# Tracing mutations in a nanobody against a putative anti-sigma-factor antagonist

The starting design is a nanobody that lies along a helix of its target, a putative anti-sigma-factor antagonist from Alphaproteobacteria. Every structure and binding outcome here is computed, and none is measured.

Target sequence: MSITLSVQSAGNVATVVVRGALTSDTQTAFKQQVEPVLSNPSVSKIKLDFSGLQSIEAASSGMLMFLSATAKSKNKSLGVSNANQQVLAVMHKANLGKVLEIA

Starting nanobody: QVKLEESGGGLVQAGGSLRLSCAASERLSGDPMMAWFRQAPGAEREFVAVIIGEGGNTYYADSVKGRFTISRDNAKVTVYLQMNNLKREDTAVYFCAVMLKDEDDPGSQPKVYWGQGTQVTVSS

Predicted starting complex, target first:
């Protein structure tokens, strides 16, 4: 079980394409790969593209909350797009729409 | 407006413990995300811990994992940070944060409300 991130930057926008699954076993790797984007002073908008994300464990919703809080502390916006139906259901049950922009 | 008030900071010996509290001035609708951040002199504000929901789904910075525990009292809209085995590098101003999306503007990014901060100083 793995997770990989591909980062594409255009101006102040970083698009992070996520592939694999976000689980208790992969969330450390996910955090490590996203951290440079959160710390990049040239980036003010972060778009997580979940088109390749097959699944998310409910327990990993805390990682997305951490990302939202951290981005806001650095004056960056954070959003999610292209999540599949199963991922969206987990995100909505965790009330992530209250703390993230979900397209 | 929501006001957050931290308390429980102070001077403590290395290896000691402190418990920080953060109380909201009013009951918040929904299920807000609550977090602690800290800022050491000359540093950027850094993440410490977050708690989501009443079930205690939590996440911690690596530097504090195993030593700090975040918890909440939903009846009083209060978040706590229990800090054990304190080290000199834990010296900082600690801020609580509450995150909510404005329900009247669903297209907006969530709003973050910050406390004033409470000083924690760890001596040798």
């Amino acid at each position: 079980m793995s997770i990989t991130l591909s980062v594409q930057s255009a101006g102040n926008v970083a698009t992070v394409v996520v592939r694999g699954a976000l689980t208790s076993d992969t969330q450390t790797a996910f955090k490590q790969q996203v951290e440079p984007v959160l710390s990049n002073p040239s980036v003010s908008k972060i778009k997580l593209d979940f088109s390749g994300l097959q699944s998310i464990e409910a327990a990993s919703s805390g990682m997305l909350m951490f990302l939202s809080a951290t981005a806001k502390s650095k004056n960056k916006s954070l959003g999610v797009s292209n999540a599949n139906q199963q991922v969206l259901a987990v995100m909505h049950k965790a009330n992530l729409g209250k703390v993230l922009e979900i397209a | 407006q929501v006001k957050l008030e931290e308390s429980g900071g102070g001077l403590v010996q290395a290896g000691g413990s402190l418990r920080l509290s953060c109380a909201a001035s009013e009951r918040l609708s929904g299920d807000p995300m609550m977090a602690w951040f800290r800022q050491a002199p000359g540093a950027e504000r850094e993440f410490v811990a977050v708690i989501i929901g009443e079930g205690g789904n939590t996440y911690y910075a690596d530097s504090v994992k195993g030593r700090f525990t975040i918890s909440r009292d939903n009846a009083k809209v209060t978040v706590y940070l229990q800090m054990n085995n304190l080290k000199r590098e834990d010296t900082a101003v600690y801020f609580c944060a509450v995150m909510l999306k404005d329900e009247d503007d669903p297209g907006s990014q969530p709003k973050v409300y910050w406390g004033q901060g409470t000083q924690v100083t760890v001596s040798s």

Residues are numbered sequentially along each chain, not by an antibody scheme.

The binder's M33, F37, F47, I52 and Y59 cover the helix around target M65, F66 and A69, while framework E44 forms a salt bridge with target K74. CDR3 surrounds target K72 and reaches the stretch from G97 to E101. Each trial mutates the parent, the best design so far, and is compared with it.

## Trial 1: K101I/G107K

K101I/G107K ranks far lower than the starting design. In the parent's CDR3, K101 hydrogen-bonds to the backbone of target G97 and L100 and rests against K98, while G107 only grazes target E101. Isoleucine has no side-chain donor to replace the lysine's, but the variant has no reliable pose and either mutation could be responsible.

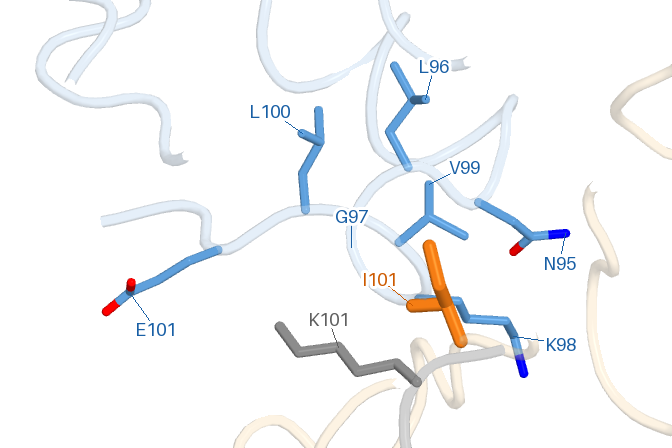
K101I overlaid on the parent's pose near target G97, K98 and L100, with the old side chain gray, the new one orange and target residues blue. Here and below, any dashes link polar atoms that lie close in one sampled model; a bond that most other predictions lack is treated as absent in the text.

## Trial 2: P110L

P110L, in CDR3, ranks about level with the parent, which stays. Leucine keeps proline's packing on target K72 and V99, suggesting that either nonpolar side chain fits. The backbone hydrogen bond to K72 disappears, as do binder Q109's contacts with target S77 and E101, at no clear overall cost.

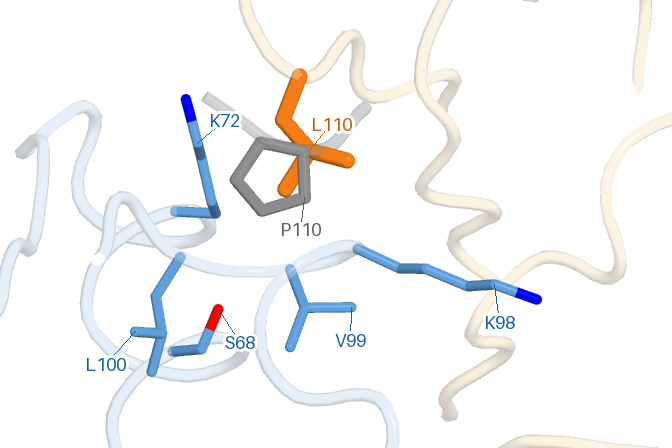
P110L beside target K72 and V99.

## Trial 3: N57D/L100F

N57D/L100F is computed to be unfavorable. N57 in CDR2 has no steady target contact in the parent, and L100 in CDR3 just brushes target K98. The pair adds a charge and an aromatic ring, and the pose becomes uncertain. These sparse contacts do not explain the loss.

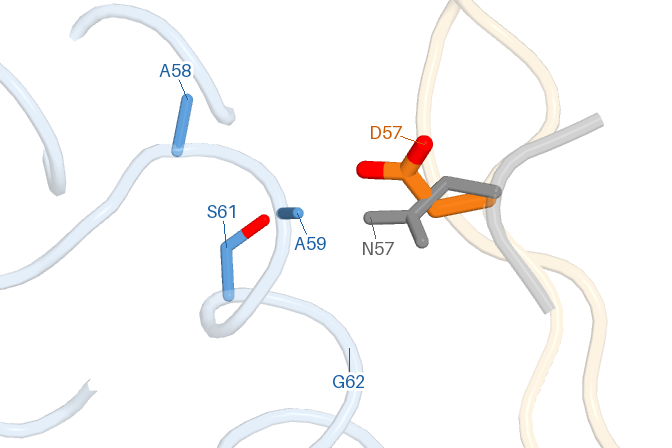
N57D overlaid on the parent's pose near target A58, A59, S61 and G62.

## Trial 4: I52M

With I52M, the design is expected to be a stronger binder. Isoleucine at this CDR2 position touches only target M65, whereas methionine also reaches N95, L96 and V99. Its longer, flexible chain probably helps by spanning the helix and this neighboring, largely nonpolar patch. Binder F37 also gains contact with target T70. I52M is carried forward.

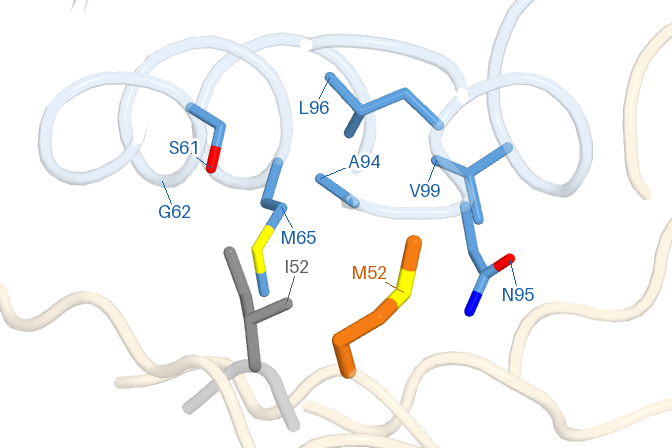
I52M among target M65, N95, L96 and V99.

## Trial 5: Q109E

Q109E ranks far lower. The parent's CDR3 glutamine hydrogen-bonds to target K72, E101 and the L78 backbone, and lies against S77. Glutamate has nearly the same shape, but lacks the amide donor and would put a negative charge near E101. That may explain why no dependable pose emerges.

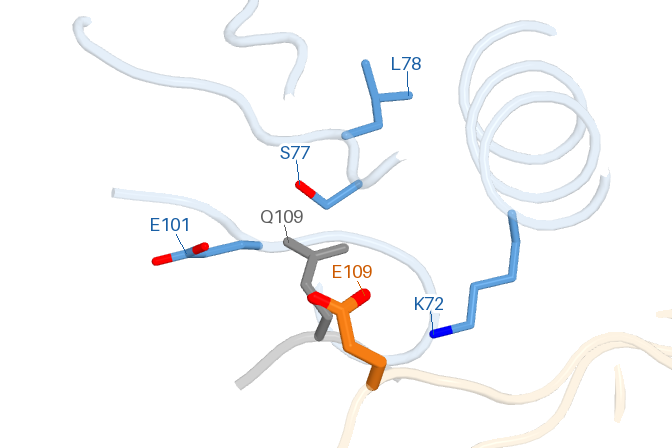
Q109E near target K72, S77, L78 and E101.

## Trial 6: M99A

M99A is computed to be strongly unfavorable. Methionine in CDR3 covers target S68, A69 and K72, and the alanine variant cannot be placed with confidence. Small target side chains leave room for a large partner, so a lone methyl group probably leaves a gap.

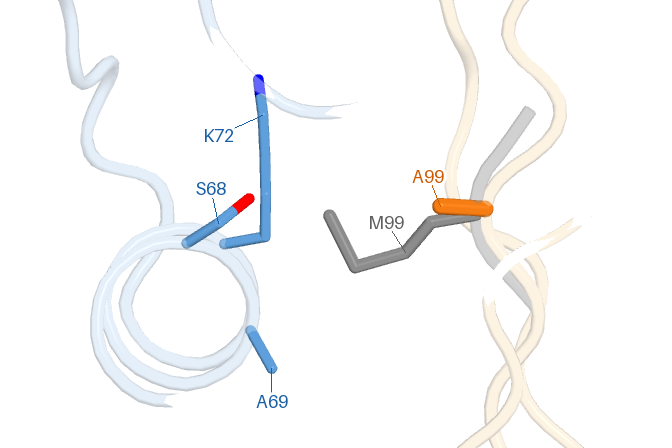
M99A overlaid on the parent's pose beside target S68, A69 and K72.

## Trial 7: G107Y

G107Y is expected to give a weaker binder. Glycine skims target E101, but tyrosine finds no steady partner, and binder N57 loses a contact the parent makes with target M65. The ring may restrict the shapes CDR3 can adopt while adding nothing to the interface.

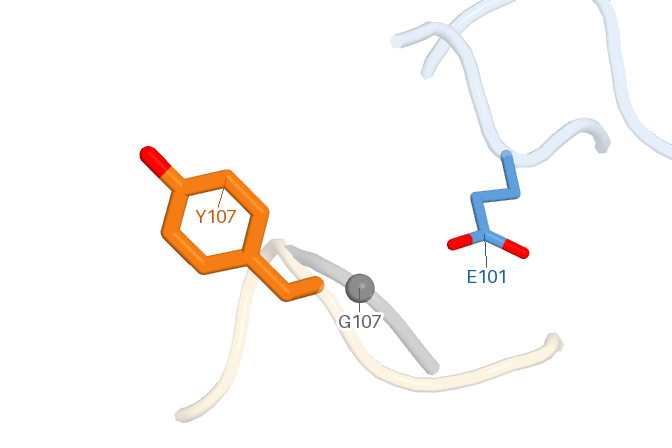
G107Y near target E101.

## Trial 8: D31N

The CDR1 mutation D31N ranks far below the parent. Aspartate rests against target K98, while the asparagine variant has no trustworthy pose. Since the two side chains are similar in size, lost attraction to the lysine's positive charge is a plausible cause, although the parent shows no salt bridge there.

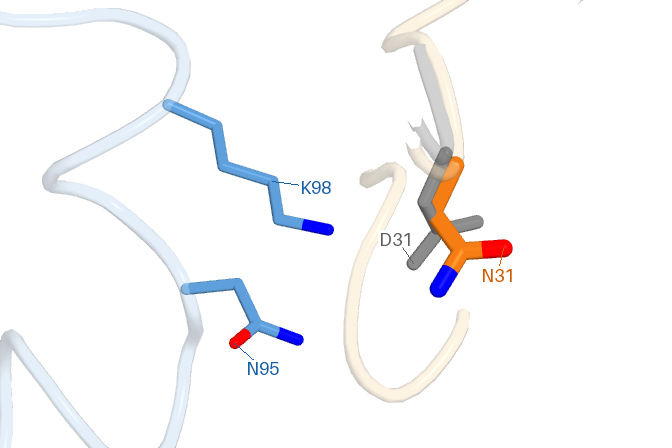
D31N overlaid on the parent's pose near target N95 and K98.

## Trial 9: V50S

V50S is expected to be a much weaker binder. Valine in CDR2 sits against target M65, which serine scarcely reaches. Binder D31 also loses target K98, and binder N57 loses M65. A small polar group seems a poor cover for methionine, and the loosening appears to spread.

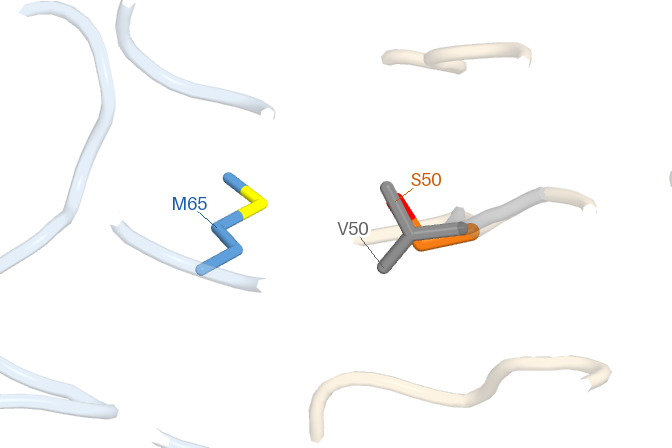
V50S beside target M65, with the parent overlaid on the new pose.

## Trial 10: M52N

M52N leaves the ranking essentially unchanged, so methionine stays. Asparagine keeps contact with target M65 and trades the packing on N95, L96 and V99 for a hydrogen bond to the A94 backbone. Either a polar or a nonpolar link beyond M65 can apparently serve.

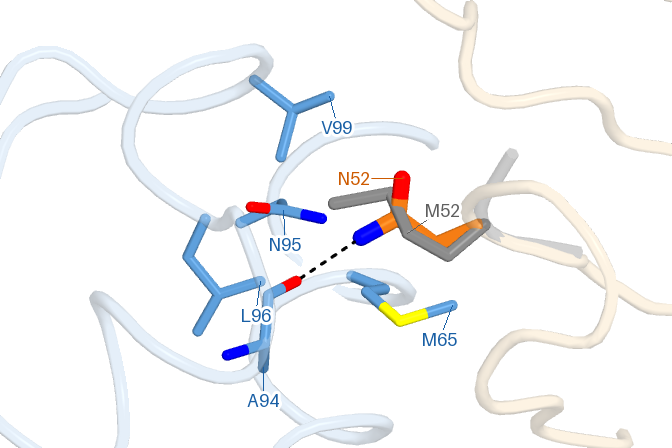
M52N near target M65, A94, N95 and V99.

## Trial 11: V112S

V112S, in CDR3, is computed to be favorable and joins I52M in the parent. Serine lies against target K72 just as valine does, and binder Q109 loses its hydrogen bond to that lysine. A small, neutral hydroxyl may suit this spot, but the contacts do not account for the gain.

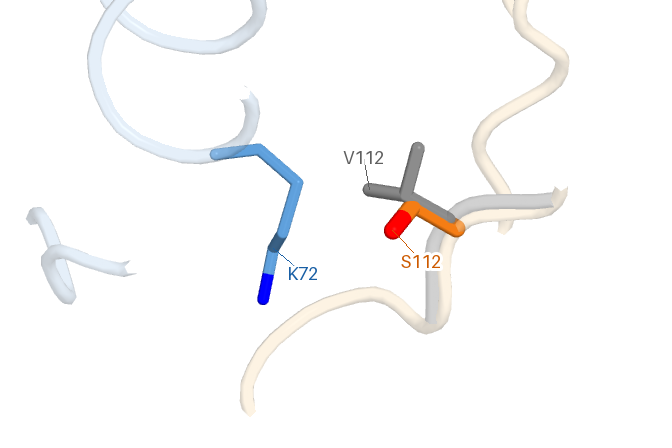
V112S beside target K72.

## Trial 12: Y59V

Y59V drops the design far down the ranking. The CDR2 tyrosine spreads across target G62, M63 and F66, whereas valine reaches only G62, and binder N57 loses target M65. Nonpolar character alone seems insufficient without the ring's reach and broad face.

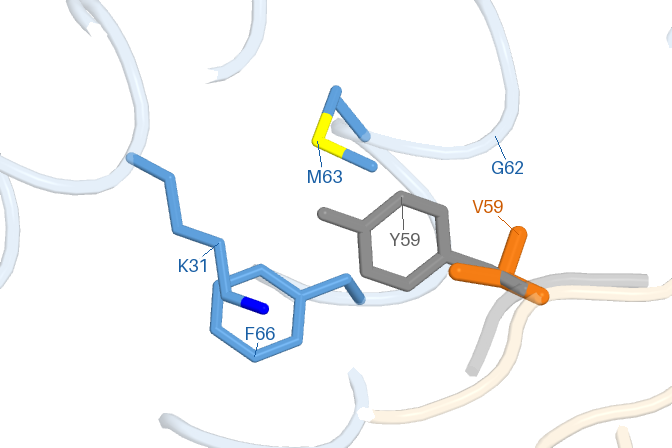
Y59V near target G62, M63 and F66.

## Trial 13: S112D

S112D is computed to be highly unfavorable. Serine contacts target K72, so aspartate might seem to offer a salt bridge, yet no reliable pose results. The reason is unclear, though the charge could be costly to bury or could disturb the already acidic CDR3.

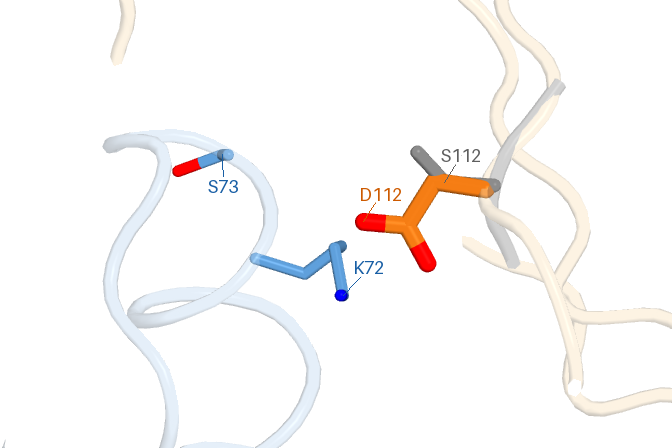
S112D overlaid on the parent's pose near target K72 and S73.

## Trial 14: L100M/S112P

The CDR3 pair L100M/S112P ranks far lower. In the parent, L100 grazes target K98 and S112 meets target K72, but the variant's placement is uncertain. Proline removes a backbone donor and could distort the base of the loop, although its effect cannot be separated from methionine's.

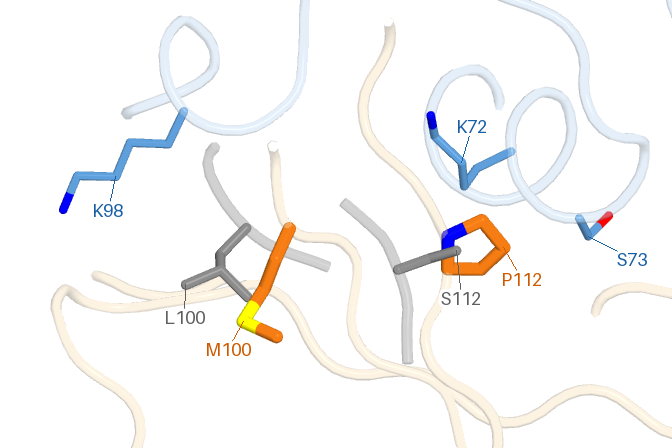
L100M/S112P overlaid on the parent's pose near target K72, S73 and K98.

## Trial 15: M99F/P110L

M99F/P110L is expected to bind more strongly and becomes the parent. F99 keeps methionine's contacts with target A69 and K72, while L110 keeps proline's packing on K72 and V99 and its backbone hydrogen bond to K72. Binder R45 gains a hydrogen bond to the target S73 backbone, while binder M33, F47 and K101 each lose a contact.

The aromatic ring may cover the helix more snugly. However, P110L alone was neutral only in an earlier parent, and M99F is never tried alone, so the credit belongs to the pair.

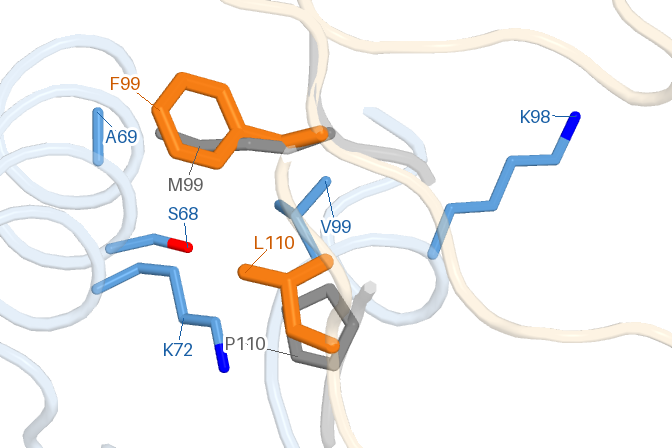
M99F/P110L around target A69, K72 and V99.

## Trial 16: M52V/Y59Q

M52V/Y59Q, both in CDR2, ranks much lower. V52 keeps target M65 but loses N95 and V99, and Q59 keeps target G62 and M63 but loses F66. Binder R45 loses its hydrogen bond, although binder M33 and F47 regain contacts with target S68 and A69. Both mutations reduce coverage of the target, and either could drive the decline.

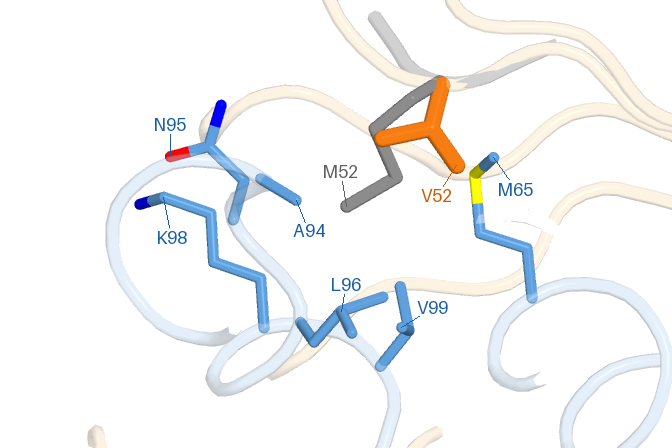
M52V near target M65, N95 and V99.

## What the predictions favor

The best design carries I52M/M99F/P110L/V112S. It ranks far higher than the start and has a confidently predicted interface.

Final nanobody: QVKLEESGGGLVQAGGSLRLSCAASERLSGDPMMAWFRQAPGAEREFVAVIMGEGGNTYYADSVKGRFTISRDNAKVTVYLQMNNLKREDTAVYFCAVFLKDEDDPGSQLKSYWGQGTQVTVSS

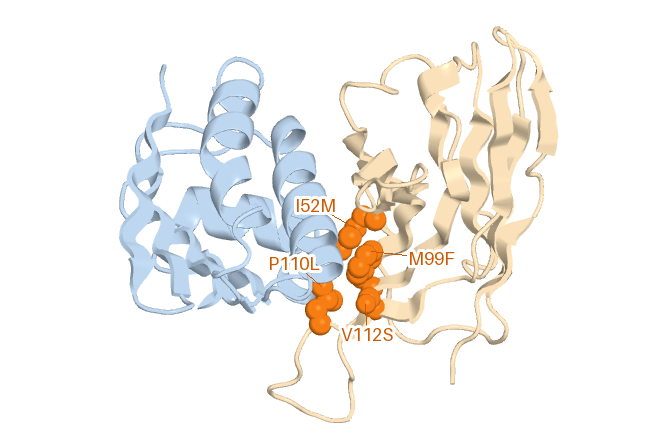
The final complex, with the target pale blue, the binder pale orange and the mutated side chains as orange spheres.

The predictions favor broad, mostly nonpolar coverage of the target helix. On the binder, that means valine at 50 against M65, tyrosine at 59 across G62, M63 and F66, and a large side chain at 99 over A69 and K72, supported by M33, F37 and F47. Position 52 does best when it reaches beyond M65, through methionine's packing or asparagine's hydrogen bond. Beside target K72, position 110 accepts proline or leucine, and 112 prefers small, neutral serine.

Polar contacts complete the modelled interface: binder K101 bonds to the target backbone, and binder E44 and D62 pair with target K74 and K31. The predictions also favor keeping the binder's D31 and Q109, though neither is among the final model's main contacts. They argue against shrinking binder positions 50, 59 or 99, placing tyrosine at 107, or adding a negative charge at 109 or 112, even with a target lysine close by.